# Reshaping a minibinder against a CinA domain

The target is a bacterial CinA C-terminal domain-containing protein.

Target sequence: MPDAFESFLVEAQTHQTEIVVDHLRADCAGLSISLVDLGTQGLLSYWFSYYLPHQLMATVTIHHPSVLIRPLGVPAKLIQTHGCASACVAEHMARQARRLHATQLGVALGDYNDDQRCFYLGVSYATITEALPVPSPKKPDSPSLDTVLAGATLLHYYMQRVRSRHASL

Starting binder: MKFSKEAVYLFVKNIFSQGDINPEQAKEYIKILKDMEENLDEEDYEARKYIKDAIYILEKILKNPGYKKEFKKYVKKR

Modelled complex:
Amino acid sequence: MPDAFESFLVEAQTHQTEIVVDHLRADCAGLSISLVDLGTQGLLSYWFSYYLPHQLMATVTIHHPSVLIRPLGVPAKLIQTHGCASACVAEHMARQARRLHATQLGVALGDYNDDQRCFYLGVSYATITEALPVPSPKKPDSPSLDTVLAGATLLHYYMQRVRSRHASL
Amino acid sequence: MKFSKEAVYLFVKNIFSQGDINPEQAKEYIKILKDMEENLDEEDYEARKYIKDAIYILEKILKNPGYKKEFKKYVKKR
């Protein structure tokens, strides 16, 4: 009989998950990834560990925004000016993930932004660093696979755009 | 490689599930949706129509911040 963990994995393997995973594996082929997970408190990290194990080099799960400054190196002034859930901080977290772990791609999921009703996904590859809004109607009571899947979808969007542009050069 | 139509459906669903959308959000979503439309397969007629309809609503919100009609239509479509 499958255990509870295996049952969870089967339930997470929806049609949409399979499609997004196939796209991300192609998008990230030959790339190394570093991840910072603040917004889903480890769920995004686990999802990447399961579906992209050969690309994922390092992940940092952050449970409290106060640790963004010292271990991750996000400037305190940046957090004071824009807020820890801002697009700007998410971009910086993604940049820092790349730098600290020497990977080609940095990905960071920020804290829930009440004003914008989203999580900002910071993404950094080559010379392009951006923040993308992962919409969420409200702050989830607990980390959600819907948030992870939406974040993964926006990573696919980013990778299609930046790898297509990079290949043209 | 063309952008996934399923990703379009998920992103649009998430946009319109959040409730009211302010003009700053609408601008950001329009930019992303236009980029998605440029990278969709030309034969994905339903997804392309879905994006055009979403952009139309977001542009109305941009001009009339209280505009809310048609949100629930997109929430129900996946």

All structures and binding outcomes here are model predictions, and experiments might show something different.

## 1. E6V, E24D, Y29I

The mutant carrying E6V, E24D and Y29I ranks lower than its parent, the starting design. The binder loses a charge in helix 1, while in helix 2 an acid shortens and an aromatic ring disappears. Neither design docks convincingly, so contacts cannot explain the difference.

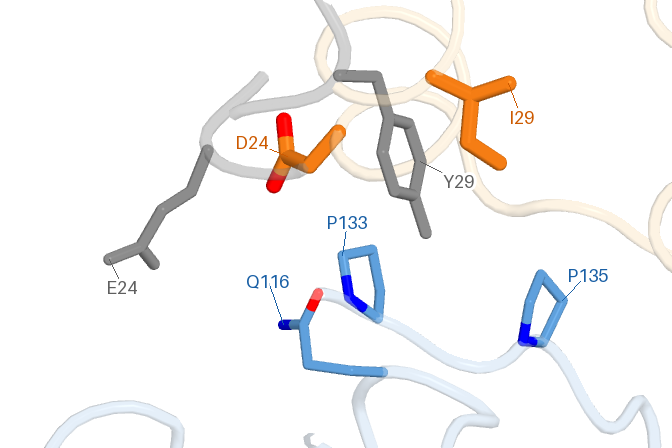
Y29I and E24D near target Gln116, Pro133 and Pro135, with old side chains gray, new ones orange and target residues blue. Each close-up shows one of several predicted models, with close polar atoms joined by dashes; a bond that most other predictions lack is treated as absent in the text.

## 2. A7I, L10I, Q25P

With A7I, L10I and Q25P, predicted affinity rises sharply, and this mutant becomes the parent. A defined pose appears. In binder helix 1, Ile7 rests against target His23 and His156, while Ile10 nestles among target Gln16, Ile19, Val20, Leu149 and Thr153. In helix 2, Pro25 meets target Gln116 and Pro133.

The branched isoleucines plausibly suit this partly nonpolar helical surface, and proline may steady the start of helix 2, but the credit belongs to the replacements jointly.

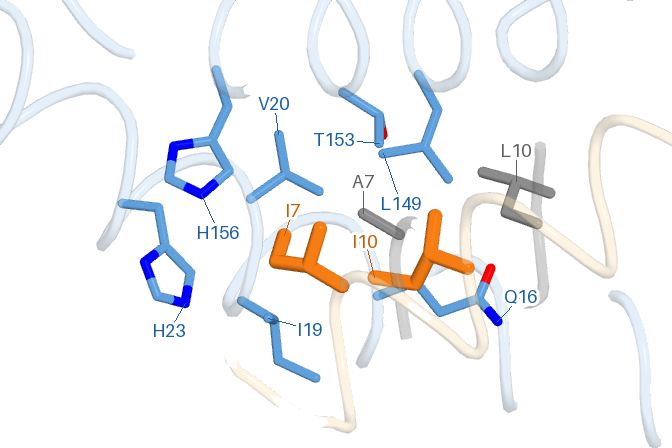
L10I and A7I with target Gln16, Ile19, Val20, His23, Leu149, Thr153 and His156.

## 3. I10V, D35G, R78K

Combining I10V, D35G and R78K gives a design that ranks far worse. One carbon smaller, binder Val10 no longer reaches target Ile19 or Val20. Gly35 gives up the aspartate's hydrogen bond to target Tyr157 and may loosen helix 2, and the pose shifts. Either loss could matter, whereas the binder's terminal Arg78 hardly engages the target to begin with.

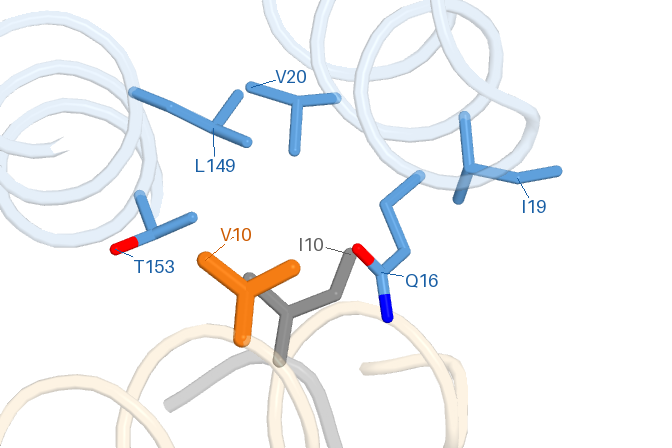
I10V beside target Gln16, Ile19, Val20, Leu149 and Thr153.

## 4. F11L, E28K, Y29Q

The F11L, E28K, Y29Q mutant is predicted to bind worse. The parent's Tyr29 lies against target Pro133 and Pro135 and hydrogen-bonds to the Pro133 backbone; glutamine only grazes these prolines. That loss may outweigh the binder's gains, a salt bridge from Lys28 to target Glu130 and added packing of Leu11 against target Thr153.

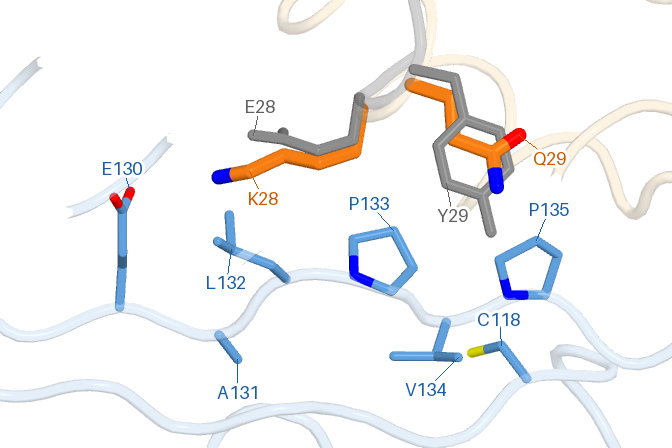
Y29Q and E28K along the target segment from Glu130 to Pro135.

## 5. I10Y, K77M, R78S

I10Y, K77M and R78S leave the ranking about level, so the parent stays. Binder Tyr10 keeps target Gln16 and Ile19 but trades Val20, Leu149 and Thr153 for His15 and a hydrogen bond to the Gln16 backbone. Binder Tyr29 loses its hydrogen bond, while helix 1 gains packing elsewhere, so the changes may cancel. Neither new C-terminal residue holds a lasting contact.

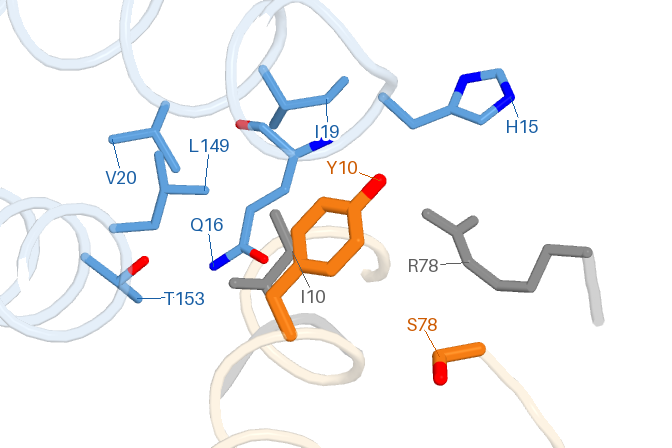
I10Y and R78S, shown with target His15, Gln16, Ile19 and Val20.

## 6. F3T, I32W, K77Y

Predicted affinity falls steeply with F3T, I32W and K77Y. In the parent, Phe3 and Ile32 both lean on target Tyr157; the mutant cannot be placed reliably. Tryptophan may be too bulky for this spot on helix 2, although its effect is not isolated.

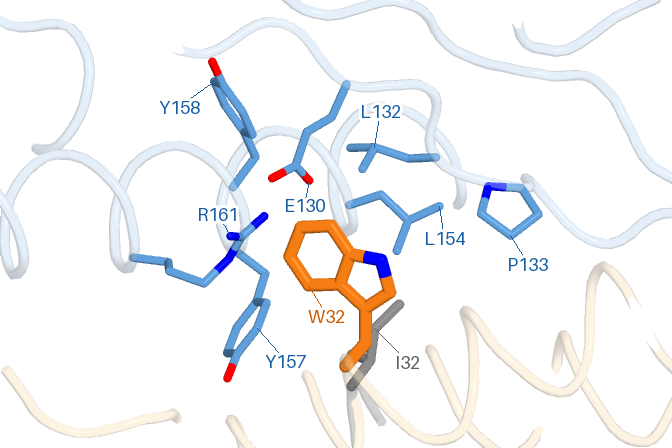
I32W among target Leu132, Leu154, Tyr157, Tyr158 and Arg161.

## 7. F11Y, Q18E, D20E

F11Y, Q18E and D20E make the design much less likely to bind, by the model. No dependable pose remains. The parent's Phe11 touches target Leu154, where an added hydroxyl could be costly to bury. Its loop residue Asp20 forms a salt bridge with target Arg117, which a longer acid might disturb.

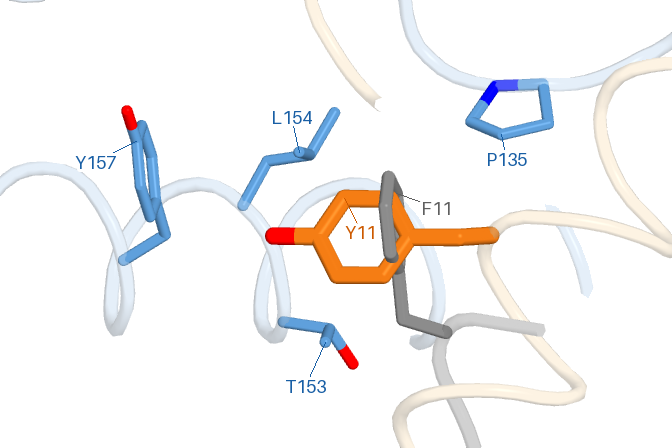
F11Y laid onto the parent's pose, near target Pro135, Thr153, Leu154 and Tyr157.

## 8. E24Y, E28A, K76Q

The mutant with E24Y, E28A and K76Q ranks about the same and is not kept. Binder Tyr24 still contacts target Gln116, and Ala28 still contacts target Pro133, suggesting that neither site needs an acid. Replacing binder Lys76 removes only a glancing touch on target Phe8.

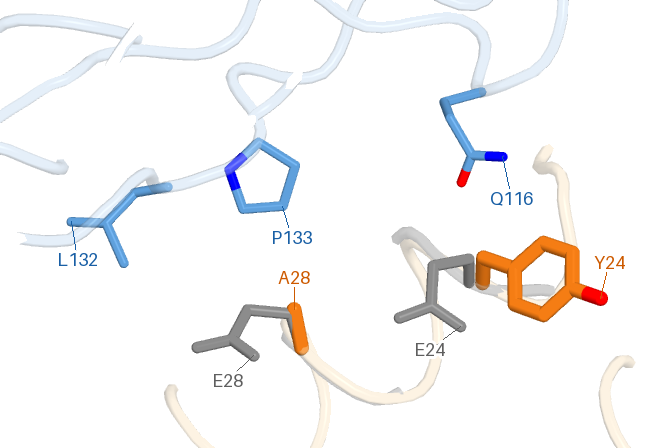
E24Y and E28A beside target Gln116, Leu132 and Pro133.

## 9. N14Q, Y29D, R78M

After N14Q, Y29D and R78M, the design ranks far lower. Its placement becomes uncertain. Aspartate removes the binder ring that covers target Pro133 and Pro135, consistent with the decline in the mutant containing Y29Q. Lengthening binder Asn14, which sits against target Pro135 and Ala150, may also contribute.

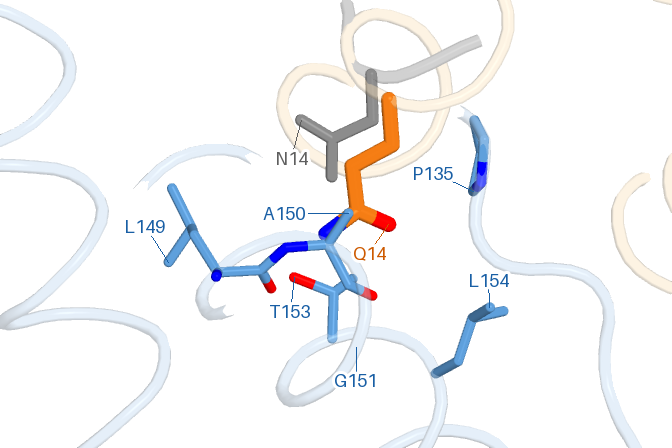
N14Q superimposed on the parent's pose, with target Pro135, Ala150 and Thr153.

## 10. F3V, I7T, K13G

A binder bearing F3V, I7T and K13G is predicted to bind much worse. The model finds no convincing pose. Threonine offers less nonpolar surface where the parent's Ile7 meets target His23 and His156, and valine removes the neighboring loop's aromatic ring. Binder Lys13 makes little contact, but glycine there could destabilize helix 1.

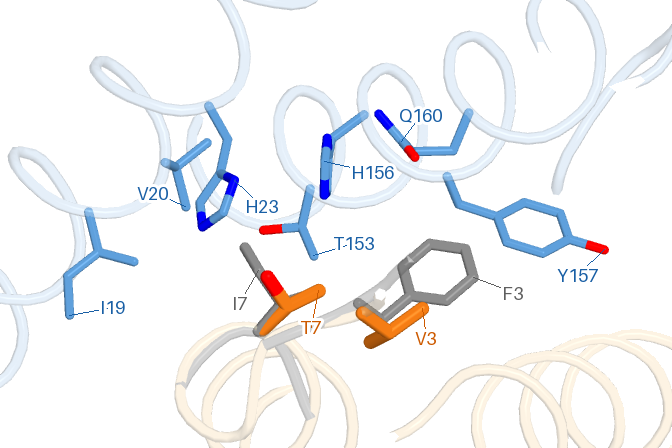
I7T and F3V laid onto the parent's pose, near target His23, His156, Tyr157 and Gln160.

## 11. F3Q, Q18N, G19Q

Predicted affinity hardly moves with F3Q, Q18N and G19Q, and the parent is retained. Binder Gln3 loses the ring's packing against target His156, Tyr157 and Gln160. Meanwhile, Asn18 hydrogen-bonds to the backbone of target Arg117 and Ser136, and binder Gln19 has no steady partner. Either Phe3 is dispensable or the new bonds compensate.

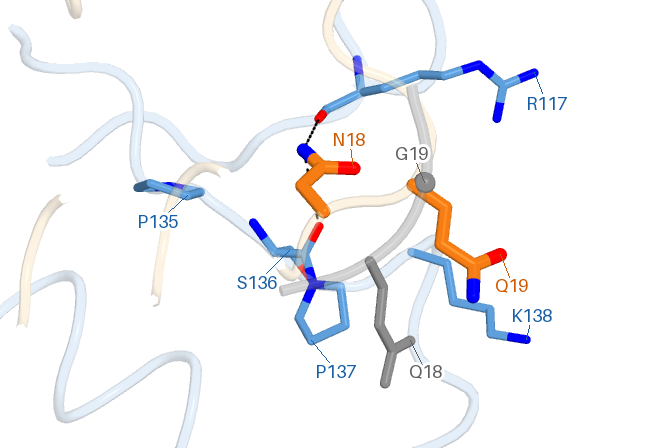
Q18N and G19Q near target Arg117, Ser136 and Pro137.

## 12. F3Y, I10Q, D20E

Together, F3Y, I10Q and D20E rank far worse than the parent. Polar Gln10 abandons the isoleucine's seat on the target helices, and Glu20 touches target Arg117 without the salt bridge. The binder shifts: Tyr3 keeps only target His156, and Ile7 loses both target histidines. Poorer anchoring of helix 1 is a plausible cause.

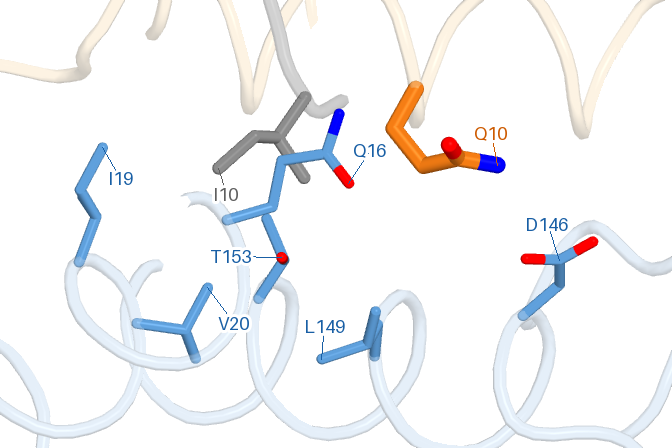
I10Q with target Gln16, Ile19, Val20 and Asp146.

## 13. E6F, E24D, E28N

E6F, E24D and E28N bring a large fall in predicted affinity. Binder Phe6 keeps target Ile19 and adds Ala12, but the shorter Asp24 nearly loses target Gln116. Although Asn28 stays on target Pro133, binder Pro25 loses its packing there and Tyr29 its hydrogen bond. Extra contact on the target's first helix apparently cannot make up for a looser hold on its strand.

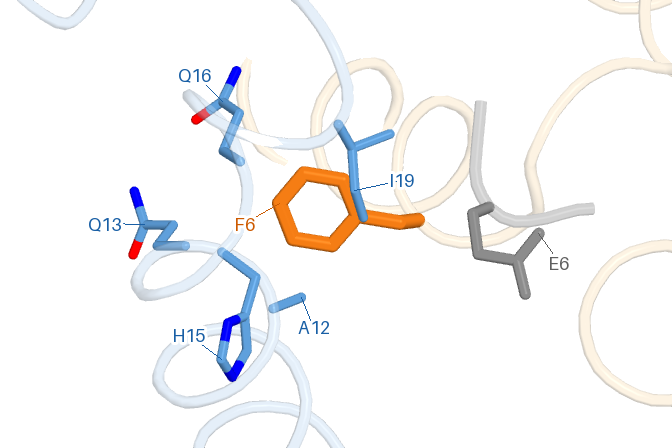
E6F beside target Ala12, His15, Gln16 and Ile19.

## 14. I15M, E28F, K77F

With I15M, E28F and K77F, the ranking is essentially unchanged, and the parent stands. Like the isoleucine before it, binder Met15 only brushes target Pro135. Phe28 preserves the contact with target Pro133, and Phe77 finds no stable partner. The new hydrophobic side chains seem to add little buried surface.

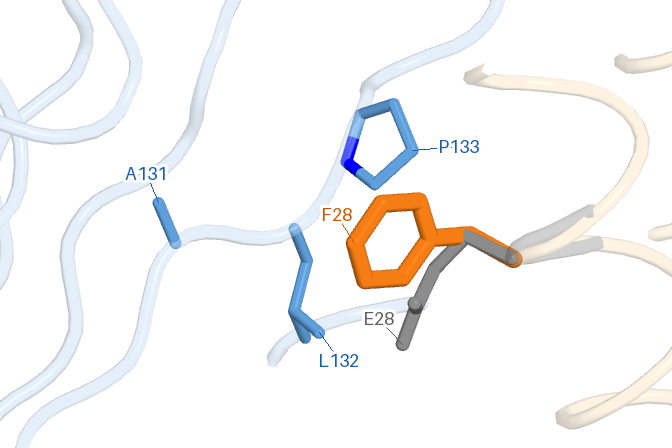
E28F next to target Ala131, Leu132 and Pro133.

## 15. N14I, Q18A, E28T

The N14I, Q18A, E28T mutant ranks higher and becomes the parent. Binder Ile14 retains target Pro135 and Ala150 and also reaches Thr153. Ala18 settles against target Pro135, whereas glutamine merely skims Pro137, and Thr28 maintains contact with target Pro133. A more nonpolar helix 1 face probably suits this junction of target strand and helix, though no replacement is tested alone.

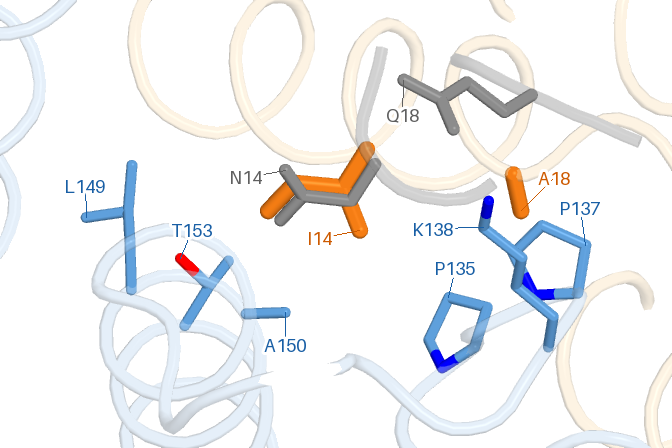
N14I and Q18A with target Pro135, Pro137, Ala150 and Thr153.

## 16. E6S, I10T, I32L

Adding E6S, I10T and I32L to the new parent makes binding far less likely, by the model. Binder Thr10 gives up packing against target Gln16, Ile19 and Val20, and both it and Ser6 hydrogen-bond to target Gln13. Leu32 still meets target Tyr157, but the pose moves and Ala18 leaves target Pro135. The polar bonds appear a poor exchange for the lost packing.

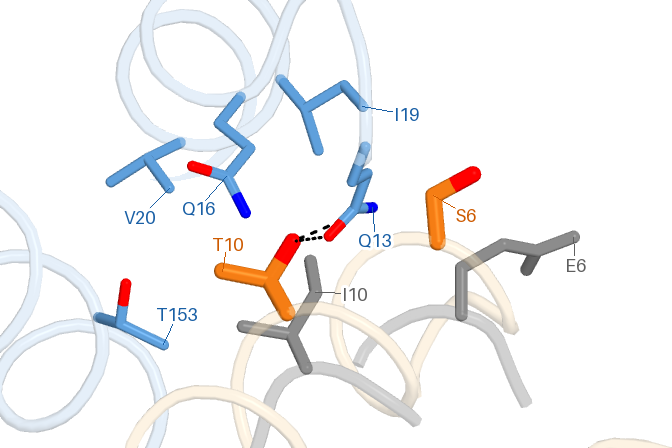
I10T and E6S near target Gln13, Gln16, Ile19 and Val20.

## 17. F3S, I10F, F11Y

The combination of F3S, I10F and F11Y ranks much lower. Binder Phe10 exchanges target Ile19 and Val20 for Leu149 and Ala150. Ser3 hydrogen-bonds to target His156 and Gln160, and Tyr11 to the backbone of target Pro133. Yet the binder shifts, and its Met1 and Lys2 lose their hold around target Gln160. Since tyrosine is tolerated at position 10 in mutant 5, ring size alone is an unlikely explanation.

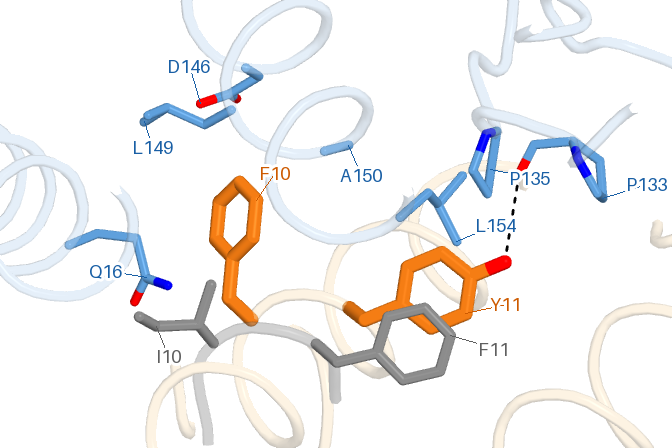
I10F and F11Y among target Gln16, Pro133, Pro135, Leu149, Ala150 and Leu154.

## What the predictions favor

The best design overall is mutant 15, which ranks far above the start and carries A7I, L10I, N14I, Q18A, Q25P and E28T.

Final binder: MKFSKEIVYIFVKIIFSAGDINPEPAKTYIKILKDMEENLDEEDYEARKYIKDAIYILEKILKNPGYKKEFKKYVKKR

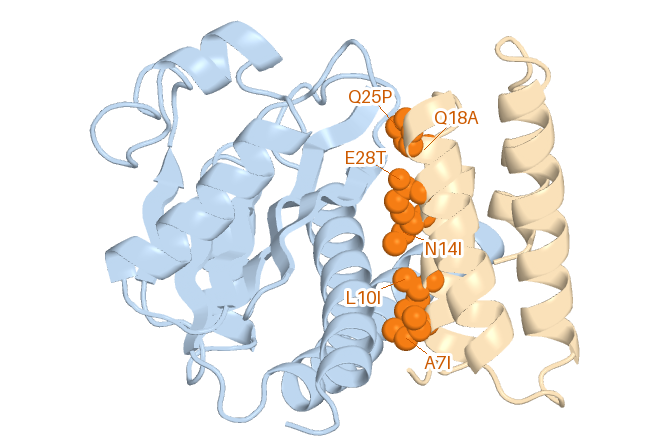
The final complex, with the target pale blue, the binder pale orange and side chains that differ from the start as orange spheres.

The predictions favor a nonpolar face on binder helix 1. Ile7 and Ile10 cover the patch around target Ile19, Val20 and His23, Phe11 meets target Thr153 and Leu154, and Ile14 and a small Ala18 extend the face to target Pro135. On helix 2, they favor Pro25 and Tyr29 against target Pro133, with the tyrosine also bonding to its backbone, and aliphatic Ile32 with hydrogen-bonding Asp35 at target Tyr157. The connecting loop keeps a short acid, Asp20, beside target Arg117.

Binder position 28 accepts varied side chains, and the C-terminus contributes little contact. Because replacements always come in groups, the warnings are tentative: avoid smaller residues or glutamine at binder position 10, tyrosine at 11, glutamate at 20, loss of the ring at 29 and tryptophan at 32. New hydrogen bonds or salt bridges bring no predicted gain here when established packing is lost alongside them.